# Fitting a minibinder to an HxlR-type regulator

How can one small protein suit a surface that is partly charged and partly greasy? This site on a putative HxlR-type transcriptional regulator from Erwinia billingiae mixes arginine, lysine and polar amides with valine, proline and aromatic rings. Covering nonpolar groups is generally favorable, but covering polar ones strips away water whose hydrogen bonds must be replaced.

Target sequence: MSSSTPQQLESSRVILEELTSKWTLLVLNELCHGPVRFNALRRAMPDITQKALTQTLRRLEANGFITRTVLTQSPVAVIYEISALGRSLEPHLQAILLWVEQNKGEIEAAKRNWVG

Starting minibinder sequence: GARRRFDEVAEEIIEAAQYILDNFDDPRERQRGIRRYDRLLAELYDLAQEIGEKDYEDIEMALLIGIDIIYDADSQEEVRQAHELAIEDIEELL

Predicted complex (target, then binder):
């Protein structure tokens, strides 16, 4: 196939929209550091609400980027872990985050100077 | 059946969370509530797996998040907030 069909572009757009929703890439980035319990993840991201974190984790799980393991030994615990598919995204995520860190000053200056 | 038992266990977990909240300043009674919540949650997990329907798994998950926060809570207010948010999440799942 030498070019994408309109339907292929629409499917890619939907996936991109889900990946770029408010907390998705940041939560995925935290999970790149290893398996984590819900409360530990919440504490690592103090600006996210419990509701937003729950919804973000459900979306990541539904899209196959993370897995959830329930440990039934006392105490009962839920562990979130990045999947092989989610791990394959990690180099791209790190590149985007690095670019943001390197360019945020210039972006902030542009915002201050924009007249709308 | 399994669905009726699931509903009964979920209600008992909510009662255990309220017990933890009401007895937070008594370490022995607080731990008694936590142990009850934990045991009931293991049963709820098994029931959710037996039923195999998304709504039941989502309810079980909300209560799992609740205990994860409650176990490490430093104050009565933190337990109250976790309990209330877990109930809110259950209501949003239908």
């Amino acid at each position: 196939m030498s070019s994408s069909t309109p339907q292929q572009l629409e499917s890619s757009r939907v996936i991109l929209e889900e990946l770029t929703s408010k907390w998705t890439l940041l939560v995925l980035n935290e999970l790149c550091h290893g398996p984590v319990r819900f409360n530990a993840l919440r504490r690592a991201m103090p600006d996210i609400t419990q509701k937003a974190l729950t919804q973000t984790l459900r979306r990541l799980e539904a899209n196959g980027f993370i897995t959830r393991t329930v440990l039934t030994q006392s105490p009962v615990a839920v562990i979130y872990e990045i999947s092989a598919l989610g791990r394959s995204l990690e180099p791209h995520l790190q590149a985007i985050l690095l670019w943001v860190e390197q360019n945020k000053g210039e972006i902030e200056a542009a915002k201050r100077n924009w007249v709308g | 059946g399994a669905r009726r038992r699931f509903d009964e266990v979920a209600e008992e977990i909510i009662e255990a969370a309220q017990y933890i909240l009401d007895n937070f300043d008594d370490p022995r009674e607080r731990q008694r509530g936590i142990r009850r919540y934990d045991r009931l949650l293991a049963e709820l997990y098994d029931l959710a797996q037996e039923i195999g329907e998304k709504d039941y798994e989502d309810i079980e998950m909300a209560l799992l998040i609740g205990i994860d926060i409650i176990y490490d809570a430093d104050s009565q207010e933190e337990v109250r907030q976790a309990h209330e948010l877990a109930i809110e999440d259950i209501e949003e799942l239908l």

All structures here are computed, so every effect on binding is a prediction and not a measurement. Each variant makes one mutation in the running best, initially the starting design, and is compared with it.

## The binder's third and fourth helices

What happens when I69Y puts an aromatic ring in place of a branched side chain in helix 3?

Result: The variant ranks about level with the start, which remains the running best. Neither design has a reliably placed complex, so there are no trustworthy contacts with which to compare isoleucine and tyrosine.

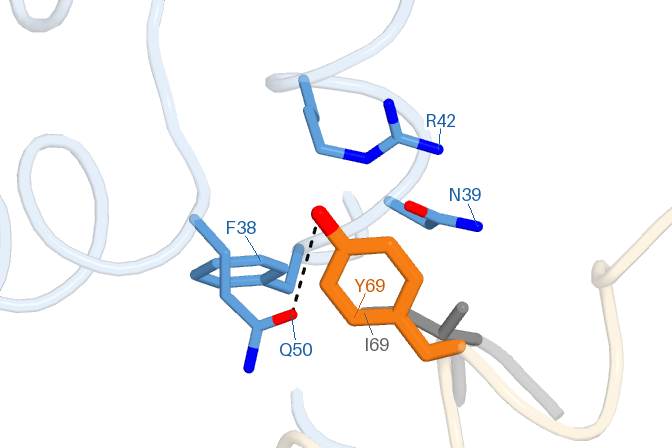
I69Y, with the old side chain in gray, the new one in orange, and target Phe38, Asn39, Arg42 and Gln50 in blue. These views use one predicted model apiece and draw its polar contacts as dashes; the text goes by what most predictions agree on, which may be fewer bonds.

How does L64W, a leucine enlarged to tryptophan in the same helix, compare?

Result: It ranks lower, and the binder keeps Leu64. An indole needs much more room than leucine does, but with the binding arrangement uncertain before and after, no particular clash can be blamed.

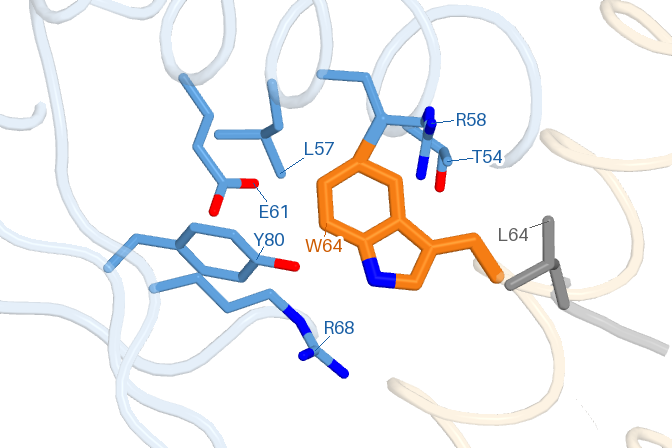
L64W near target Thr54, Leu57, Arg58, Glu61, Arg68 and Tyr80, with the old binder superimposed on the variant's pose.

What does D68S do by exchanging an acid in helix 3 for a small hydroxyl group?

Result: The modelled interaction gets weaker, so Asp68 stays. Losing negative charge could be unhelpful against an arginine-rich site, although neither model is dependable enough to show a broken contact.

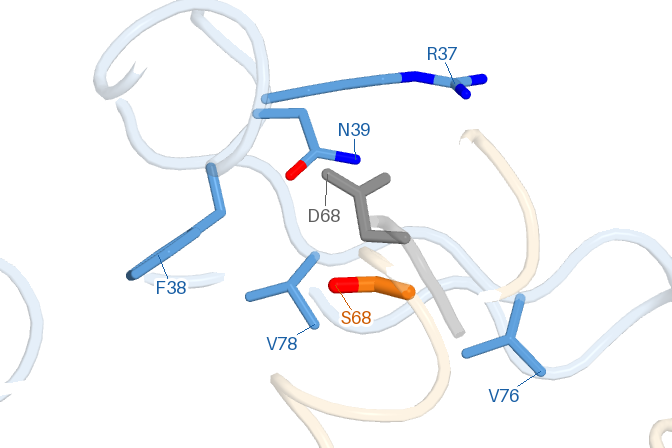
D68S with target Arg37, Phe38, Asn39, Val76 and Val78.

Where does L85N, an amide in place of a leucine in helix 4, leave the design?

Result: It ranks higher and becomes the running best. The binder, previously hard to place, now takes a well-defined position in which its Asn85 lies against target Gln50 and hydrogen bonds to it. An amide can both donate and accept hydrogen bonds, which probably makes it a better neighbor for glutamine than a hydrocarbon is.

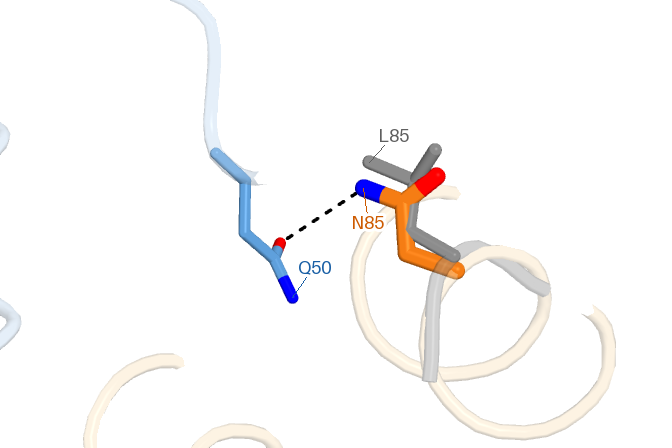
L85N beside target Gln50.

With Asn85 in place, what follows from D72Y, an acid turned aromatic in helix 3?

Result: The variant ranks far lower and is dropped. Binder Asp72 forms a salt bridge with target Arg37 and a backbone hydrogen bond to target Arg43, whereas the tyrosine variant has no dependable placement. Lost charge, a bulky ring in a polar patch, or both may be responsible.

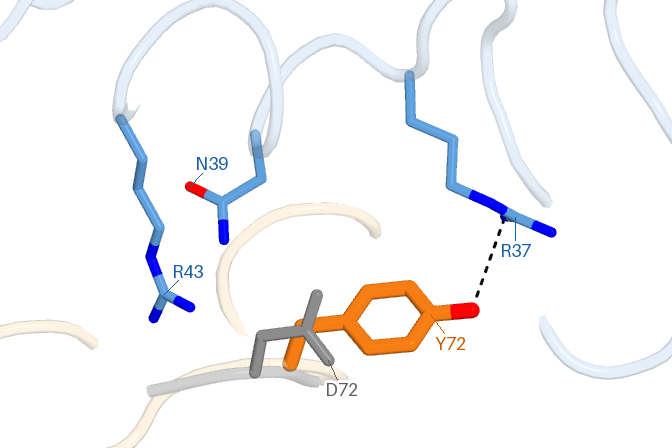
D72Y with target Arg37, Asn39 and Arg43.

## The binder's second helix

Does the ranking move when D38Q replaces an acid in helix 2 with a longer, neutral amide?

Result: It holds about steady, and Asp38 is retained. The aspartate rests along the target loop of Ser74, Pro75 and Val76, hydrogen bonding to Ser74 and the backbone of Val76. Glutamine keeps only the packing against Pro75 and Val76. Those hydrogen bonds apparently bring little net benefit, perhaps because water is an equally good partner.

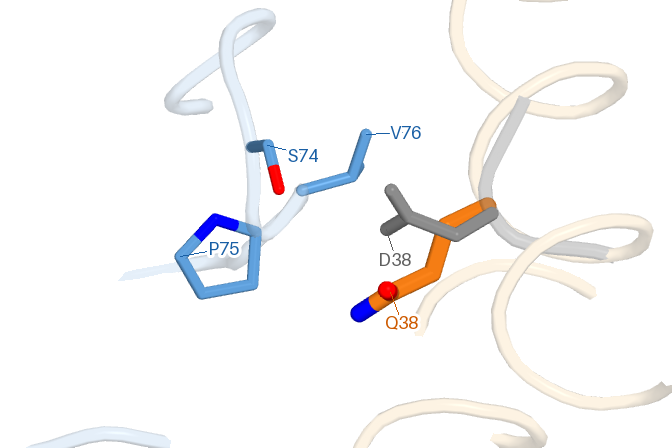
D38Q beside target Ser74, Pro75 and Val76.

What is the effect of P27E, which replaces a proline early in helix 2 with glutamate?

Result: The modelled interaction gets stronger, and Glu27 joins Asn85 in the running best. Neither proline nor glutamate makes a lasting contact with the target, so contacts do not explain the gain. Altered helix behavior and long-range attraction to the basic site are both possibilities.

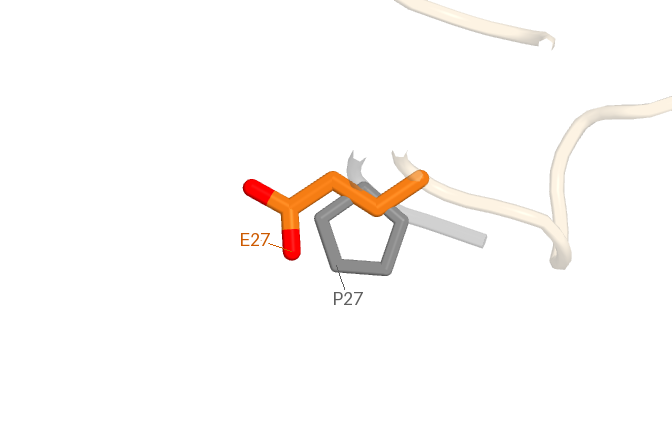
P27E, with no target residue close enough to be drawn.

## Helix 3 and the binder's acidic side chains

How does D68S fare in a binder that now carries P27E/L85N?

Result: It ranks far lower, and Asp68 again stays. The aspartate lies against target Arg37, making a salt bridge and a backbone hydrogen bond with it, and also hydrogen bonds to the backbones of target Phe38 and Asn39. With serine, the binder's position becomes uncertain. A short, neutral hydroxyl probably cannot replace a carboxylate that serves both a positive charge and nearby backbone groups.

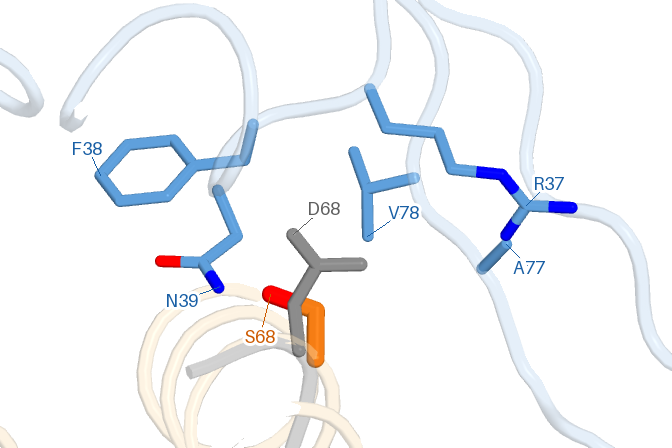
D68S with target Arg37, Phe38, Asn39, Ala77 and Val78.

One position earlier, what comes of trading isoleucine for phenylalanine in I67F?

Result: The modelled interaction gets much stronger, and Phe67 is carried forward. Isoleucine only grazes target Val76, while the ring settles against both Pro75 and Val76, plausibly because it reaches farther toward that nonpolar loop. Binder Asp68 also gains packing against target Phe38, and binder Asp72 gains a hydrogen bond to target Asn39. The benefit may therefore come partly from how the whole helix sits.

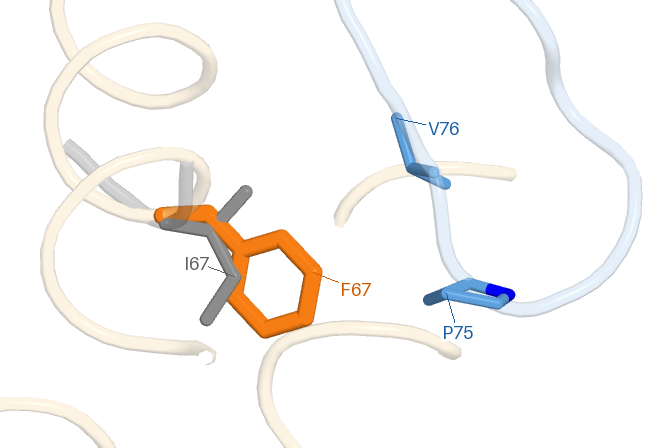
I67F beside target Pro75 and Val76.

What changes when D74A trims an acid in the loop after helix 3 to a methyl group?

Result: The ranking is essentially unchanged, so the running best keeps Asp74. Its salt bridge with target Arg43 gives way to a faint contact from alanine. This charge pair seems dispensable, as can happen when the attraction only just repays the cost of shedding water.

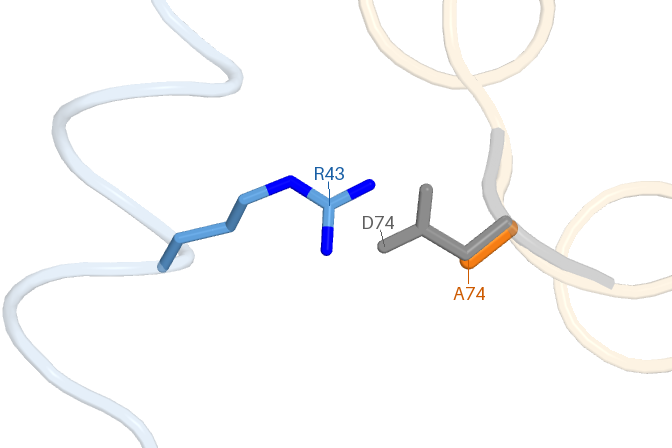
D74A beside target Arg43.

How does the design respond to E92Y, a tyrosine near the end of helix 4?

Result: The variant ranks about the same and is not adopted. Binder Glu92 forms a salt bridge with target Lys51, while tyrosine finds no consistent partner. Binder Phe67 also loses its packing against target Pro75 and Val76. The contacts do not explain why the ranking survives these losses, which cautions against crediting the I67F gain to ring packing alone.

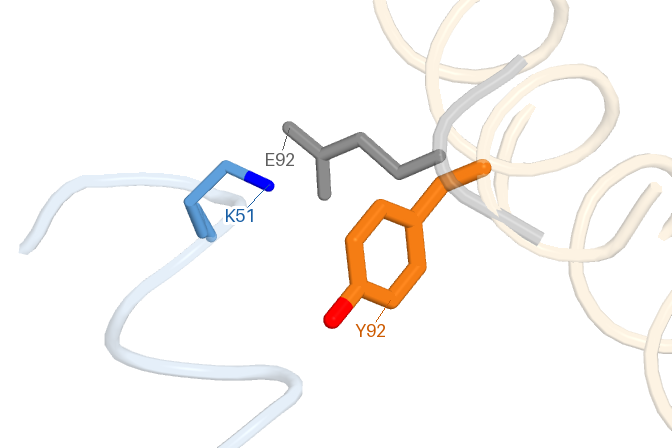
E92Y with target Lys51.

Back in helix 3, what does Y71I do by replacing a ring with a branched aliphatic group?

Result: The modelled interaction gets much weaker, and Tyr71 remains. Tyrosine rests against target Pro75, whereas isoleucine meets target Val76, Ala77 and Val78 in a different binding arrangement. Aromatic faces often pair well with proline rings, so this contact may help orient the binder. New contacts are not necessarily gains when the whole complex has shifted.

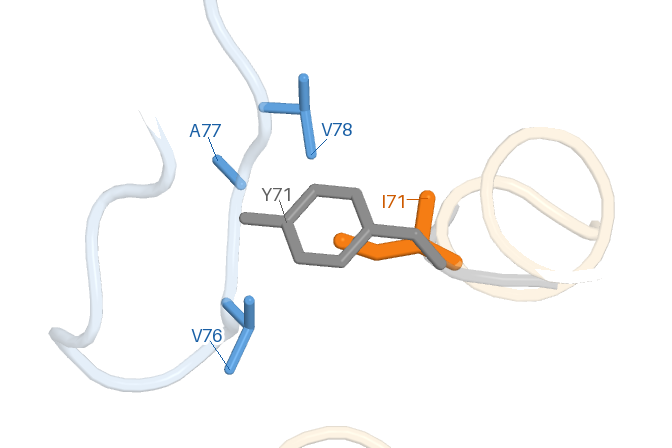
Y71I near target Val76, Ala77 and Val78, with the old binder superimposed on the variant's pose.

What about E92Q, which keeps glutamate's shape but removes its charge?

Result: There is no appreciable change in rank, and Glu92 stays. The salt bridge to target Lys51 dwindles to a glancing contact. Together with E92Y, this suggests that the position has little need for a negative charge.

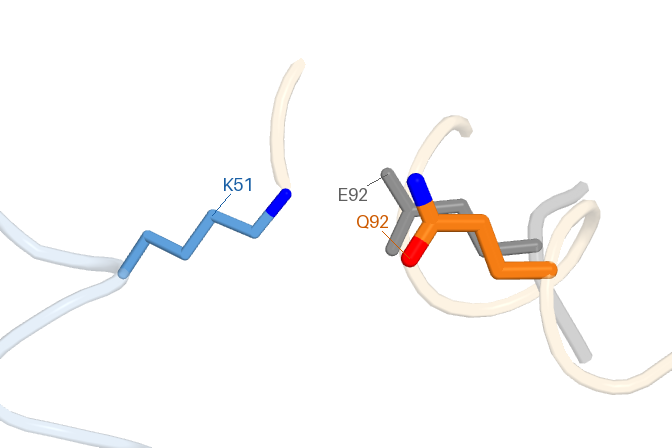
E92Q with target Lys51.

## The binder's nonpolar face and its polar borders

Where does I65F, an isoleucine enlarged to phenylalanine in helix 3, land?

Result: It ranks lower, leaving Ile65 in place. Isoleucine fits against target Phe38, Gln50 and Thr54; the ring keeps Phe38 and Thr54 but leaves Gln50 for Val78 and Tyr80. Meanwhile, binder Asp68 gains packing against target Asn39, and binder Asp72 loses its hydrogen bond to that residue. The added bulk may disturb the nearby polar network, so a substitution that suits position 67 need not suit an already well-packed position.

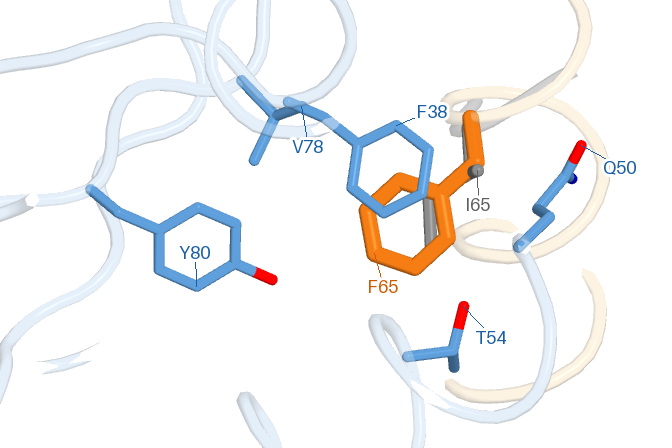
I65F with target Phe38, Gln50, Thr54, Val78 and Tyr80.

What follows when D58E lengthens an acid in helix 3 by one carbon?

Result: The modelled interaction is about as strong as before, and Asp58 is kept. Neither acid engages the target persistently. The charge is conserved, and the extra reach appears to find no partner.

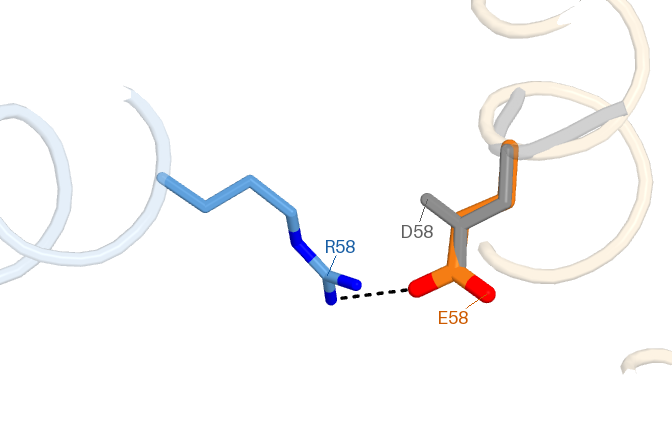
D58E with target Arg58.

How does L41I, which moves a side-chain branch closer to the backbone in helix 2, compare?

Result: The two designs rank about equally, so Leu41 stays. Both side chains lie against target Val76, suggesting that either shape supplies the nonpolar surface this contact uses.

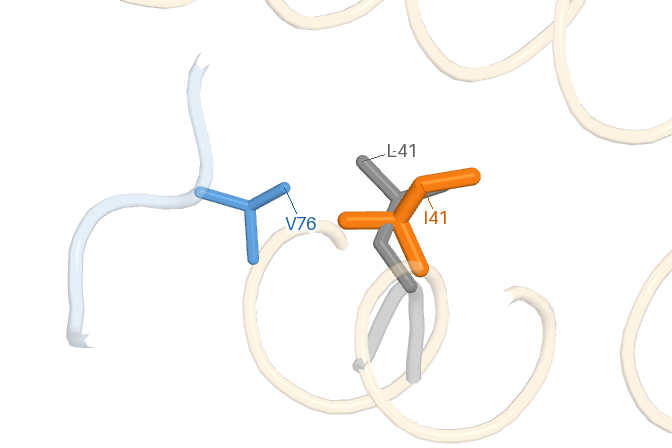
L41I beside target Val76.

What happens when K54Q removes a positive charge early in helix 3?

Result: The rank hardly moves, and the running best retains Lys54. Neither lysine nor glutamine has a stable contact with the target. Any repulsion between this lysine and the basic site is presumably too weak to matter.

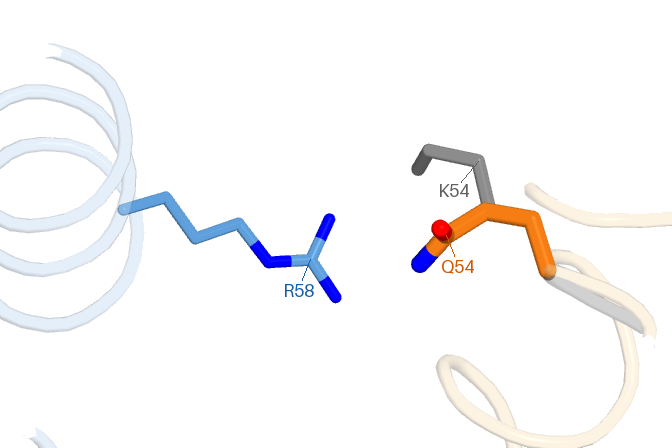
K54Q with target Arg58.

What does Q81L bring by making a polar position in helix 4 hydrophobic?

Result: The modelled interaction stays much the same, and Gln81 remains. Both side chains merely brush target Gln50, so leucine probably buries too little surface to make a difference.

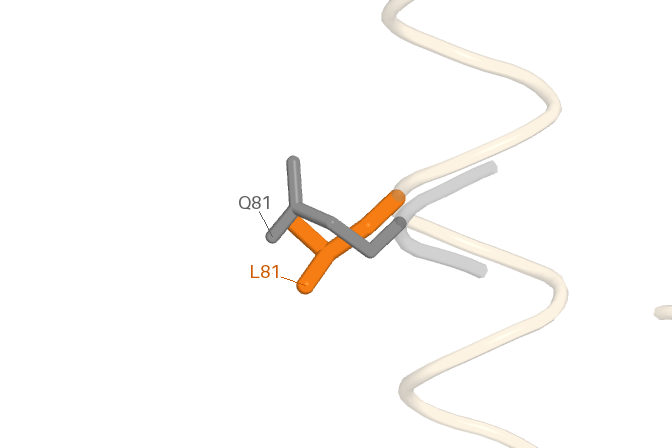
Q81L, with no target residue drawn.

How does D72E, a longer acid in helix 3, affect the design?

Result: It ranks alongside the running best, which keeps Asp72. Glutamate preserves the hydrogen bond to target Asn39 and the backbone hydrogen bond to target Arg43. It loses the salt bridge to target Arg37, and binder Asp68 loses its backbone hydrogen bond to that arginine. The large drop with D72Y therefore probably reflects more than a broken salt bridge, such as ring bulk or the absence of negative charge.

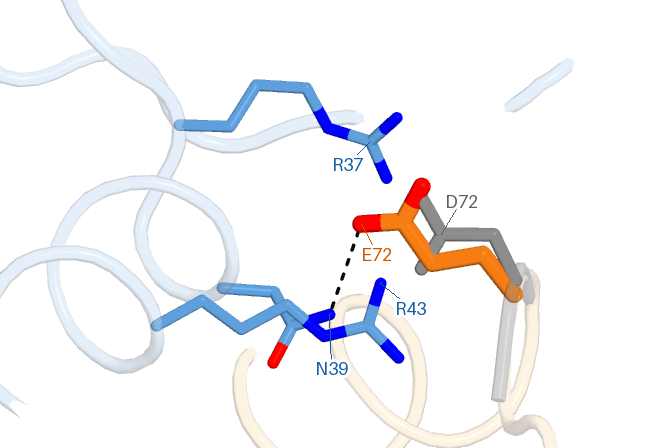
D72E with target Arg37, Asn39 and Arg43.

## The interface as a whole

The best design overall carries P27E/I67F/L85N. It ranks far higher than the start, and its interface is predicted with confidence.

Final sequence: GARRRFDEVAEEIIEAAQYILDNFDDERERQRGIRRYDRLLAELYDLAQEIGEKDYEDIEMALLIGFDIIYDADSQEEVRQAHENAIEDIEELL

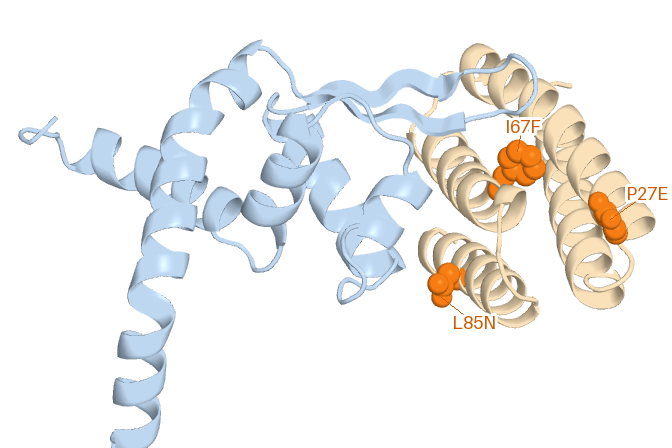
The whole final complex, with the target in pale blue, the binder in pale orange, and the side chains of P27E/I67F/L85N as orange spheres.

The predictions favor a binder whose third helix presents acids to the target's basic patch and aromatic rings to its proline-containing loop. Binder Asp68 engages target Arg37 and the backbones of Phe38 and Asn39, while binder position 72 accepts either acid beside target Asn39 and Arg43. Phenylalanine at binder position 67 and tyrosine at 71 both outrank isoleucine near target Pro75. On helix 4, asparagine at 85 is favored over leucine opposite target Gln50. Glutamate at binder position 27 is also preferred to proline, though no contact accounts for it.

Medium-sized nonpolar side chains fill out the modelled interface: binder Leu64 against target Val70 and Val76, binder Ile65 against target Phe38, Gln50 and Thr54, and leucine or isoleucine at binder position 41 against target Val76. Binder Tyr45, Met61, Ile69 and Glu78 also contact the target, but their preferences in this arrangement are untested.

The predictions argue against serine at binder position 68, isoleucine at 71, and large rings at 65 and 72, with less certain evidence against tryptophan at 64. They are largely indifferent to the individual mutations tried at 38, 54, 58, 74, 81 and 92, even where a hydrogen bond or salt bridge disappears. Those positions appear to offer some freedom, provided the acids and aromatic rings at the center of the interface stay in place.